# Reshaping a minibinder against a DUF370 protein

Our target was a DUF370 domain-containing protein from Bacillota, and our starting design was a helical minibinder of 90 residues.

Target sequence: MFDVHLTTIKVIDIENNKVVIDSTFGEKEYVLDKIKNGVKFELPKYKSTLQYQEKNDICYVFTNNQGKKLFTALDSKLTQELLKIIS

Starting design: DDEEKREFADFLEEKITEFENNSDYGSEERYALLMRILNFIIVFIRRVFSRSDPAYREIYGLAKRIYDSASDDPEKAIKILIRILNILRS

Structure prediction before any mutation:
Amino acid sequence: MFDVHLTTIKVIDIENNKVVIDSTFGEKEYVLDKIKNGVKFELPKYKSTLQYQEKNDICYVFTNNQGKKLFTALDSKLTQELLKIIS
Amino acid sequence: DDEEKREFADFLEEKITEFENNSDYGSEERYALLMRILNFIIVFIRRVFSRSDPAYREIYGLAKRIYDSASDDPEKAIKILIRILNILRS
């Protein structure tokens, strides 16, 4: 497993009011109605002596109605879908 | 193996220093960068350590503490990252 990835959205389940996130720490569920904002962030590119790199430069930080950070997600079809749902 | 650990420890120290020195980043940006550092740590230990190695379990647990509870407190996160660094260099 050579790819380095930030957290990704695995499932958006509107009917059951949940979003499932897949990360290097495992899966985690969030309550869809509590996700209120997503802020775009372009990850800096860099090289290291170990050649660790991410495939995708763009991620979003999702927050609740109090501005607490819930999770990050790499830009993807599902990330864009979530952004539309919460907008 | 030991050379790869040393190289990653140097890389991690570089990223910790960059995280400390970028206090002007917005809170979302700092959160995203911290999560990226955690991802690098987990990918590295999965490659280099046996899952039964006490070092693997200790580093994973420390990284997960940051993921679960310290992400909004950068000074606490940095202290835990330094503990991870010390394990890699021991």

The binder laid its second helix across the target, running from the strand residues Val39, Phe41 and Val61 to the loops bearing Leu6, Tyr46 and Tyr52. Its first helix flanked target Tyr46 and Tyr52, while its third rested against target Phe25.

Every structure and effect described here came from computational prediction, and none was measured. Each trial altered the best binder so far, which we will call the parent sequence.

## Trial 1: N39I and R47F

We begin on the binder's second helix, where Asn39 lay against target His5 and Arg47 hydrogen-bonded to target Tyr52. N39I and R47F made both positions hydrophobic.

The prediction flagged a possible loss of affinity, so the starting design stayed. Ile39 touched target Val4, His5 and Leu6, while Phe47 met Phe2 and Leu50. The new nonpolar contacts may not have repaid the lost hydrogen bond.

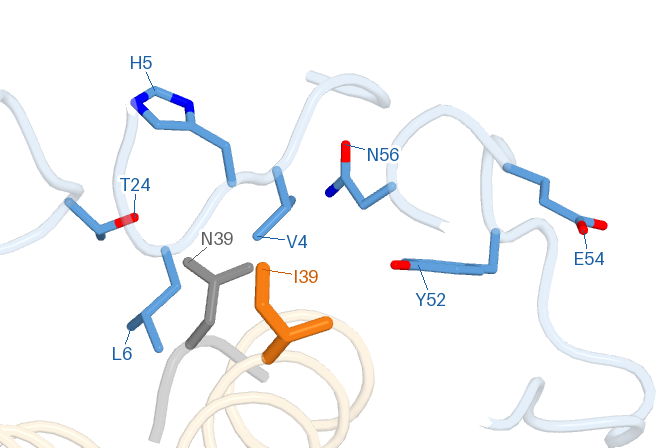
N39I near target Val4, His5 and Leu6, with the old side chain gray, the new one orange and the target's residues blue. Here and below, any dashes link polar atoms that lie close in one sampled model; the description keeps to bonds found in a majority of the models.

## Trial 2: E7R and I42F

E7R reversed a first-helix charge that grazed target Thr49. I42F enlarged a second-helix residue resting on target Thr24 and Phe25.

With these changes, the binder was predicted to be a looser partner, and both were dropped. Arg7 settled against target Thr49, and Phe42 traded Thr24 for Leu6. Binder Phe8 and Phe44 both left target Tyr52, so the larger ring may have shifted how the binder sat.

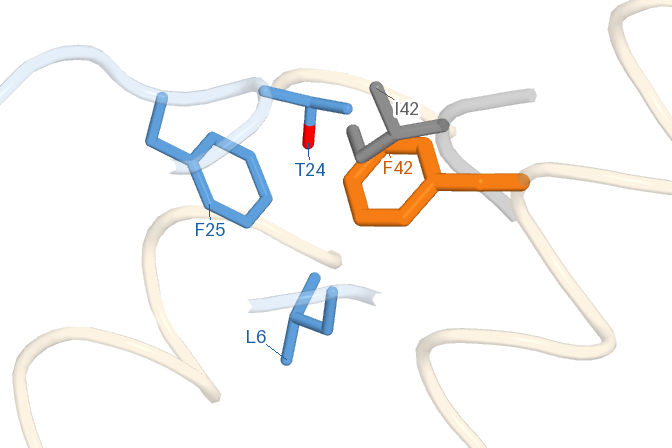
I42F with target Leu6, Thr24 and Phe25.

## Trial 3: E7Q and Y67I

E7Q neutralized the same glutamate beside target Thr49, while Y67I replaced a third-helix ring lying against target Phe25.

We would expect this variant to bind more weakly than the parent sequence, which we kept. Gln7 made no lasting contact, and Ile67 still touched target Phe25. A branched side chain may suit that aromatic partner less well than another ring.

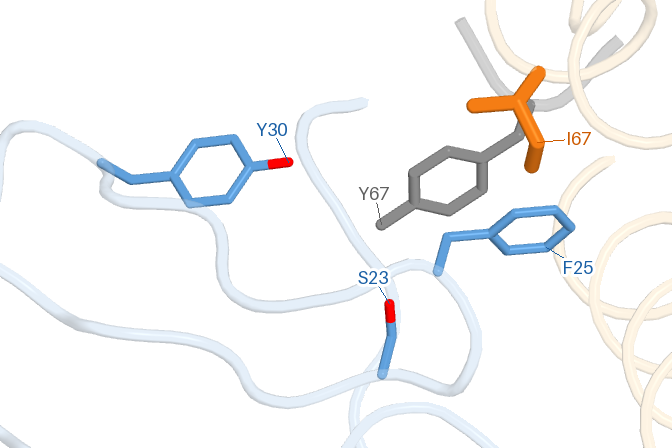
Y67I with target Ser23, Phe25 and Tyr30.

## Trial 4: F8W and A32D

F8W enlarged a first-helix ring touching target Tyr52. A32D put a charge on the second helix, where alanine met target Phe41.

Against the parent sequence, the pair sharply lowered predicted affinity and was discarded. No reliable bound arrangement emerged. Burying a carboxylate against phenylalanine would be costly, although the bulky tryptophan could also have been responsible.

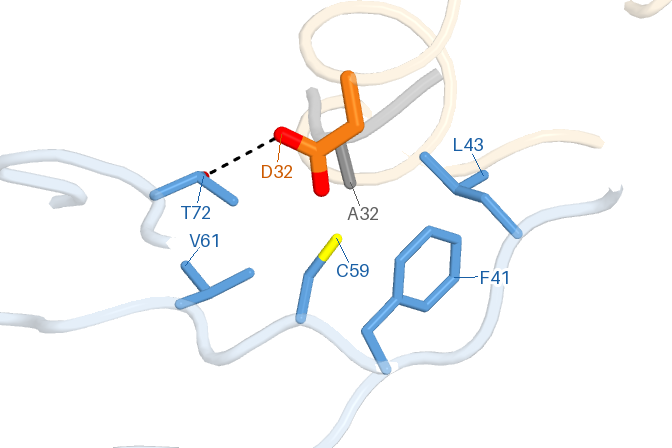
A32D with target Phe41, Leu43, Cys59, Val61 and Thr72.

## Trial 5: R36H and I42L

Binder Arg36 touched target Leu43 and Tyr46, formed a salt bridge with Glu54 and hydrogen-bonded to the Pro44 backbone. R36H shortened it, while I42L moved the branch of the side chain facing target Thr24 and Phe25.

Predicted association was favored, and this variant became the parent sequence. His36 gave up the salt bridge but kept the backbone bond, nestling against target Leu43, Pro44 and Tyr46. Leu42 kept the same partners. Leucine's greater preference for helices, or histidine's compact fit, could explain the gain.

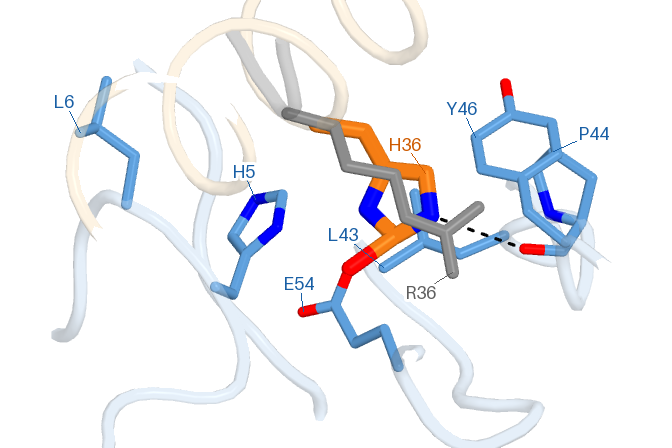
R36H with target Leu43, Pro44, Tyr46 and Glu54.

## Trial 6: N39L and A63M

N39L removed the binder's amide beside target His5 and Leu6. A63M lengthened a third-helix residue that only brushed target Phe25.

By the prediction, this variant might well bind far less tightly, and we left it behind. It found no dependable placement on the target. Position 39 may have needed its polarity, or methionine may have crowded the binder's helices.

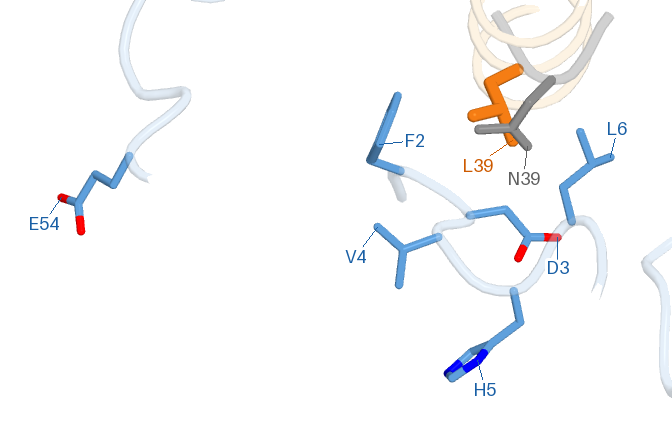
N39L with target Val4, His5 and Leu6.

## Trial 7: F8Y and E28I

F8Y added a hydroxyl to the binder ring that now touched target Leu50. E28I replaced a second-helix glutamate lying on target Val61.

The flag was for a large loss of predicted affinity, so neither change survived. Tyr8 stayed on target Leu50, and Ile28 reached Val39, Val61 and Lys69. However, binder His36 lost its backbone hydrogen bond. Perhaps the helix shifted, but the contacts did not explain so large a drop.

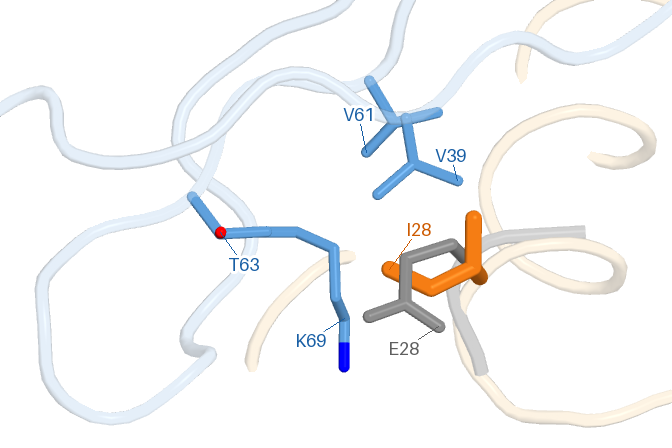
E28I with target Val39, Val61, Thr63 and Lys69.

## Trial 8: S27D and A63G

Binder Ser27, early in the second helix, lightly touched target Lys69, as Ala63 did target Phe25. S27D added a charge, and A63G removed a methyl group.

The target was predicted to find this binder a tighter partner, and both changes entered the parent sequence. Asp27 lay against target Lys69, while Gly63 remained marginal. Binder Tyr67 gained a hydrogen bond to target Ser23, and binder Ser71 another to Lys69. The third helix may have settled closer, though neither change was isolated.

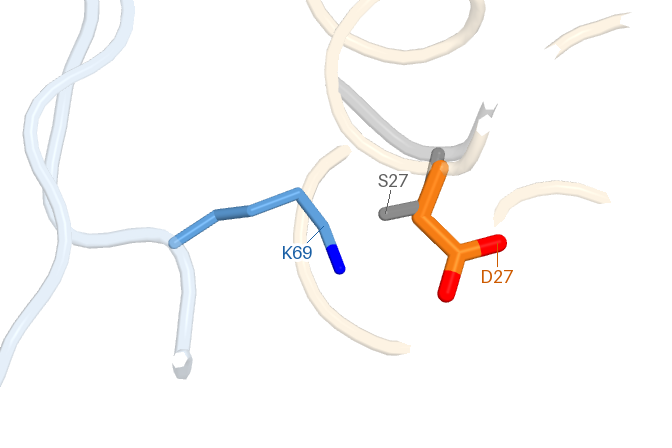
S27D with target Lys69.

## Trial 9: S71R

Binder Ser71 touched target Lys69 and hydrogen-bonded to it through its own backbone. S71R put a long, positive side chain there.

We would expect weaker binding than the parent sequence's, so serine stayed. Arg71 kept that bond and added one to the backbone of target Leu70, but binder Lys15 and His36 both left target Tyr46. Extra bulk here may have tilted the binder away from that tyrosine.

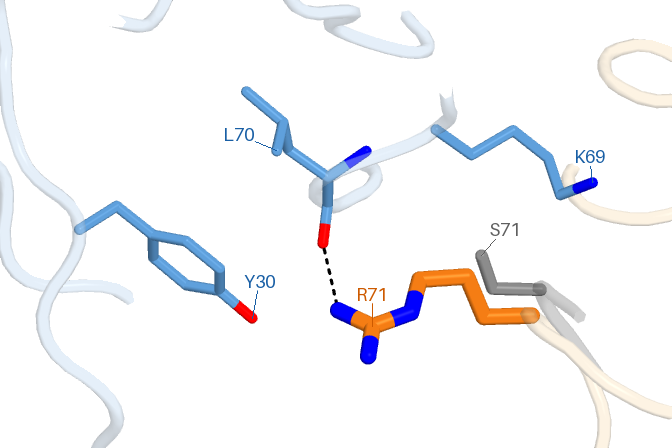
S71R with target Tyr30, Lys69 and Leu70.

## Trial 10: F11Y and E28D

F11Y added a hydroxyl to a first-helix ring resting on target Tyr46. E28D shortened the glutamate spanning target Phe41 and Val61.

Together they lowered predicted affinity, and the parent sequence stood. Tyr11 still met target Tyr46. Asp28 formed a salt bridge with Lys69 but lost Val61, and binder Lys15 and His36 again left Tyr46. The salt bridge apparently could not make up for the lost packing.

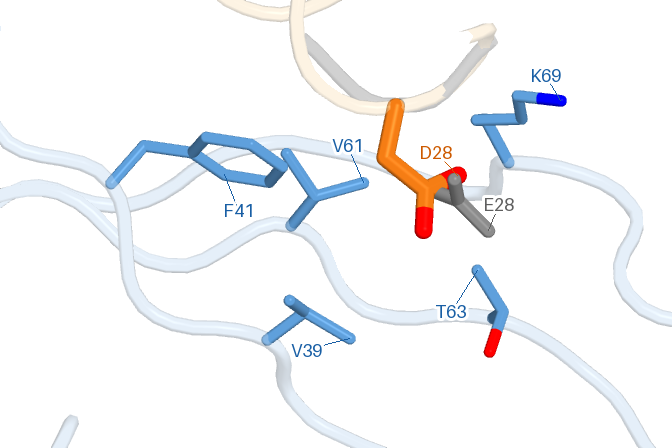
E28D with target Phe41, Val61 and Lys69.

## Trial 11: E28R and E29R

These changes reversed two neighboring binder charges. Glu28 had touched target Phe41 and Val61, and Glu29 had touched Phe41.

Association was predicted to be less favorable, and the glutamates remained. Arg28 spread over target Val39, Phe41, Val61 and Thr63, while Arg29 stayed on Phe41. Positive charge near target Lys69 may have outweighed the broader contact.

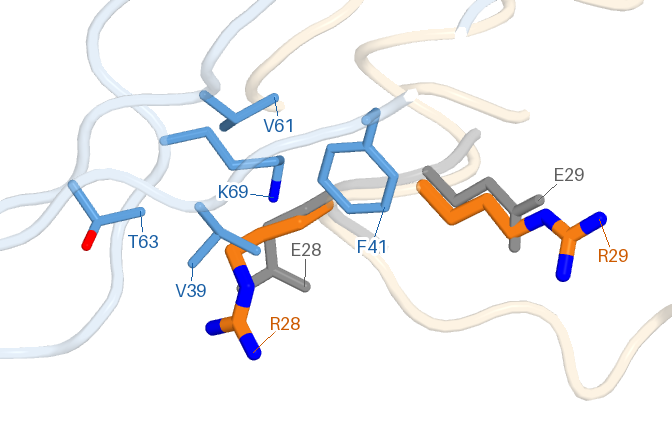
E28R and E29R with target Val39, Phe41, Val61, Thr63 and Lys69.

## Trial 12: D27Q

Binder Asp27 sat against target Lys69, and D27Q replaced it with a longer, neutral amide.

Taken alone, this change was predicted to leave binding about as tight as before, so we kept aspartate. Gln27 touched the same lysine. That suggested a negative charge was not essential here.

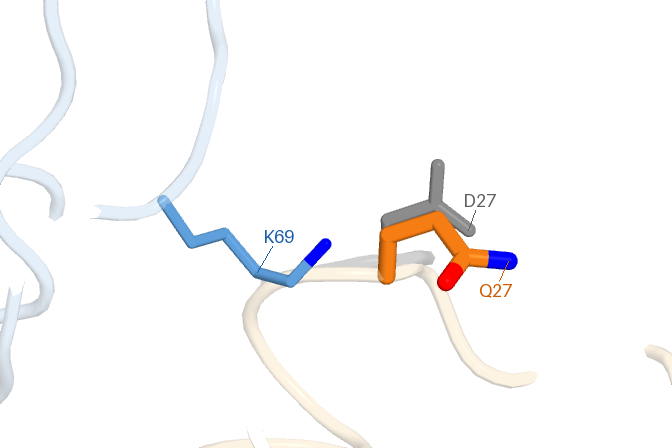
D27Q with target Lys69.

## Trial 13: F11V and L33V

F11V and L33V shrank two hydrophobic binder residues, which had rested on target Tyr46 and Pro44 respectively.

The prediction flagged a possible affinity loss, and neither was retained. Val11 moved to target Ser48 and Leu50, while Val33 touched Phe41 and Pro44. Binder His36 lost its hold on Pro44, and binder Phe40 left Tyr46. The smaller side chains probably supported this loop less well.

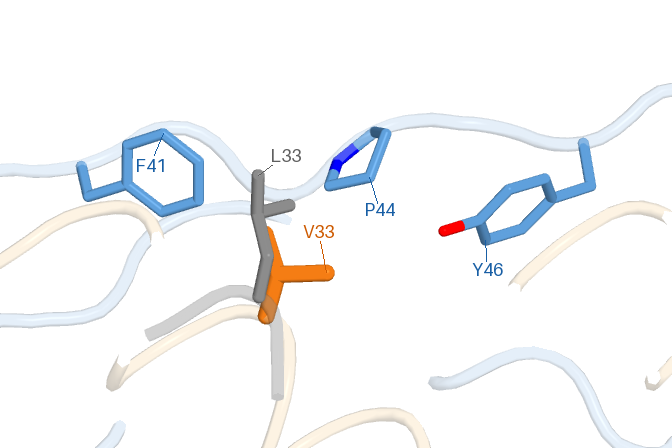
L33V with target Phe41, Pro44 and Tyr46.

## Trial 14: H36G and K64A

H36G removed the binder side chain that touched target Leu43, Pro44 and Tyr46 and bonded to the Pro44 backbone. K64A trimmed a third-helix lysine lying on target Phe25.

The target was predicted to find this an essentially unchanged partner, and the parent sequence stayed. Gly36 only skimmed target Leu43, Ala64 still met Phe25, and binder Phe40 picked up Pro44. Histidine thus seemed dispensable, unless the alanine or the new contact masked its loss.

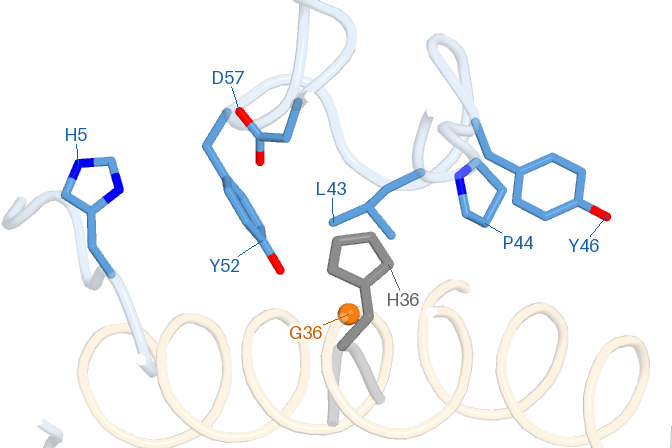
H36G with target Leu43, Pro44 and Tyr46.

## Trial 15: H36M and N39F

H36M replaced that histidine at the target's Pro44 loop. N39F replaced the asparagine, which now touched target Val4, His5 and Leu6 and hydrogen-bonded to the Val4 backbone.

We would expect this variant to bind more weakly, and it went no further. Met36 extended to target Leu6 and Gln53, and Phe39 to Thr49 and Tyr52, but both backbone bonds vanished. Since position 36 had tolerated glycine, and every hydrophobic replacement at 39 had accompanied a loss, N39F was the likelier cause.

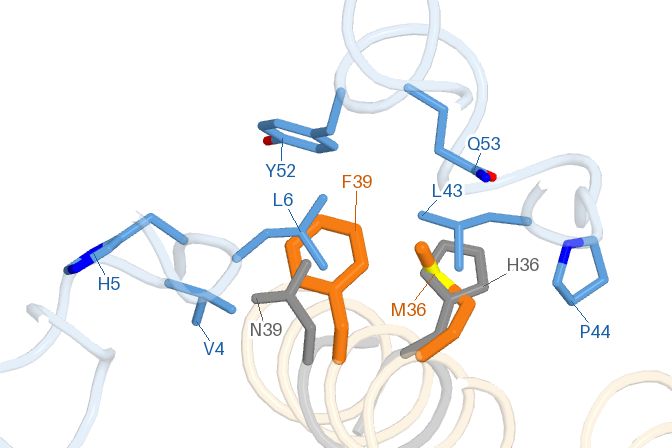
N39F and H36M with target Val4, His5, Leu6, Leu43, Pro44, Tyr52 and Gln53.

## Trial 16: K15W

Lys15, on the binder's first helix, leaned against target Tyr46. K15W exchanged its flexible chain for an indole ring.

This raised predicted affinity above the baseline, and tryptophan joined the parent sequence. Trp15 both packed against target Tyr46 and hydrogen-bonded to it. The gain belonged to this change alone, plausibly because indole offers a broad, rigid face along with a hydrogen-bond donor.

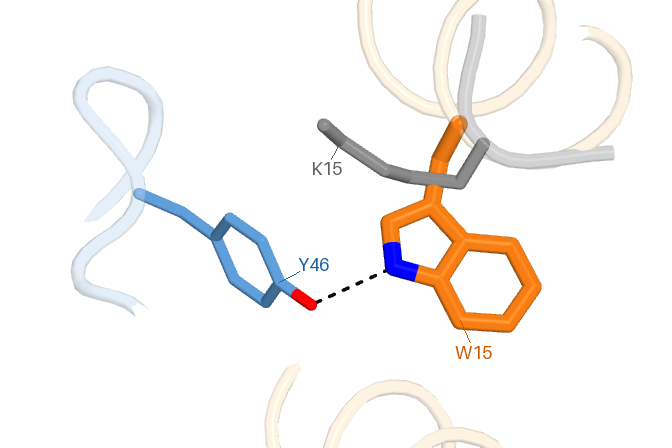
K15W with target Tyr46.

## Trial 17: M35Y and R46S

M35Y put a ring on the second helix where methionine met target Leu6. R46S shortened a binder arginine that had no persistent target contact.

Predicted association was strongly disfavored, and both changes were dropped. Tyr35 still touched target Leu6, and Ser46 met Phe2. Yet binder Tyr60 left target Thr24, and binder Ser71 lost its bonds to Lys69. The rigid tyrosine may have pushed the third helix away.

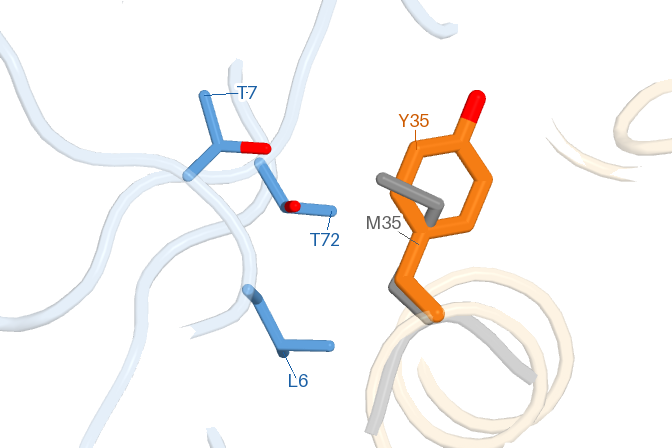
M35Y with target Leu6, Thr7 and Thr72.

## Trial 18: F8L and S71W

F8L replaced a binder ring that now just grazed target Ser48. S71W enlarged the serine that hydrogen-bonded with target Lys69.

The prediction suggested this variant might well bind much less tightly, so the parent sequence was kept. Leu8 scarcely reached target Leu50. Trp71 lay against Lys69 without the hydrogen bonds, and binder Tyr31 lost target Val61 and Phe71. As with arginine, bulk at position 71 may have unseated the binder, though F8L could also have contributed.

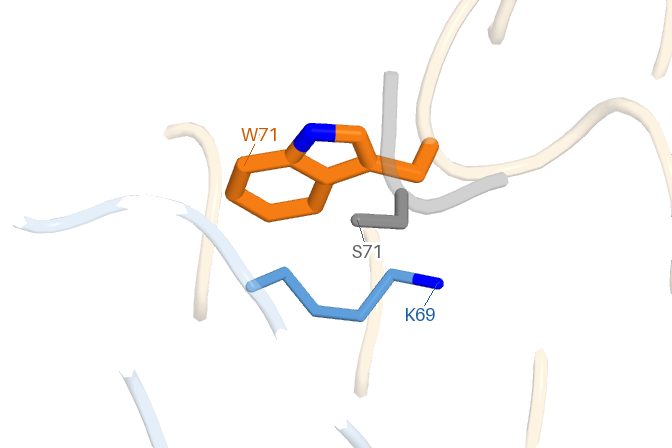
S71W with target Lys69.

## What the predictions favor for this target

The best design came from trial 16 and carried K15W, S27D, R36H, I42L and A63G. It was predicted to bind far better than the start, with a confidently modelled interface.

Final design: DDEEKREFADFLEEWITEFENNSDYGDEERYALLMHILNFILVFIRRVFSRSDPAYREIYGLGKRIYDSASDDPEKAIKILIRILNILRS

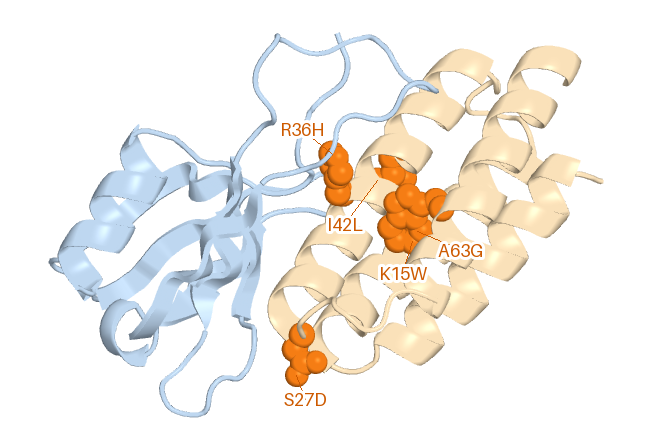
The final complex, with the target pale blue, the binder pale orange and the side chains that differ from the start as orange spheres.

The predictions favored aromatic residues around target Tyr46: binder Phe11, Phe40 and Trp15, whose benefit was shown on its own. Along the second helix, they favored Glu28 and Tyr31 near target Val61 and Lys69, a small Ala32 on Phe41, Leu33 beside Pro44, and a flexible Met35 on Leu6. They also favored a polar Asn39 bonding to the target's Val4 backbone. Around target Phe25, the preferred binder had an aliphatic Leu42, a tiny residue at 63, and tyrosines at 60 and 67. A small Ser71 suited target Lys69, while binder positions 27, 36 and 64 showed some tolerance.

The predictions argued against bulk at binder position 71, hydrophobic residues at 39, charge at 32, and replacing Glu28 or Phe8. Most of these cautions came from paired changes and so remain inferences. Added contacts or a new salt bridge did not reliably improve predicted binding, especially when the hold on target Tyr46 or Lys69 slipped.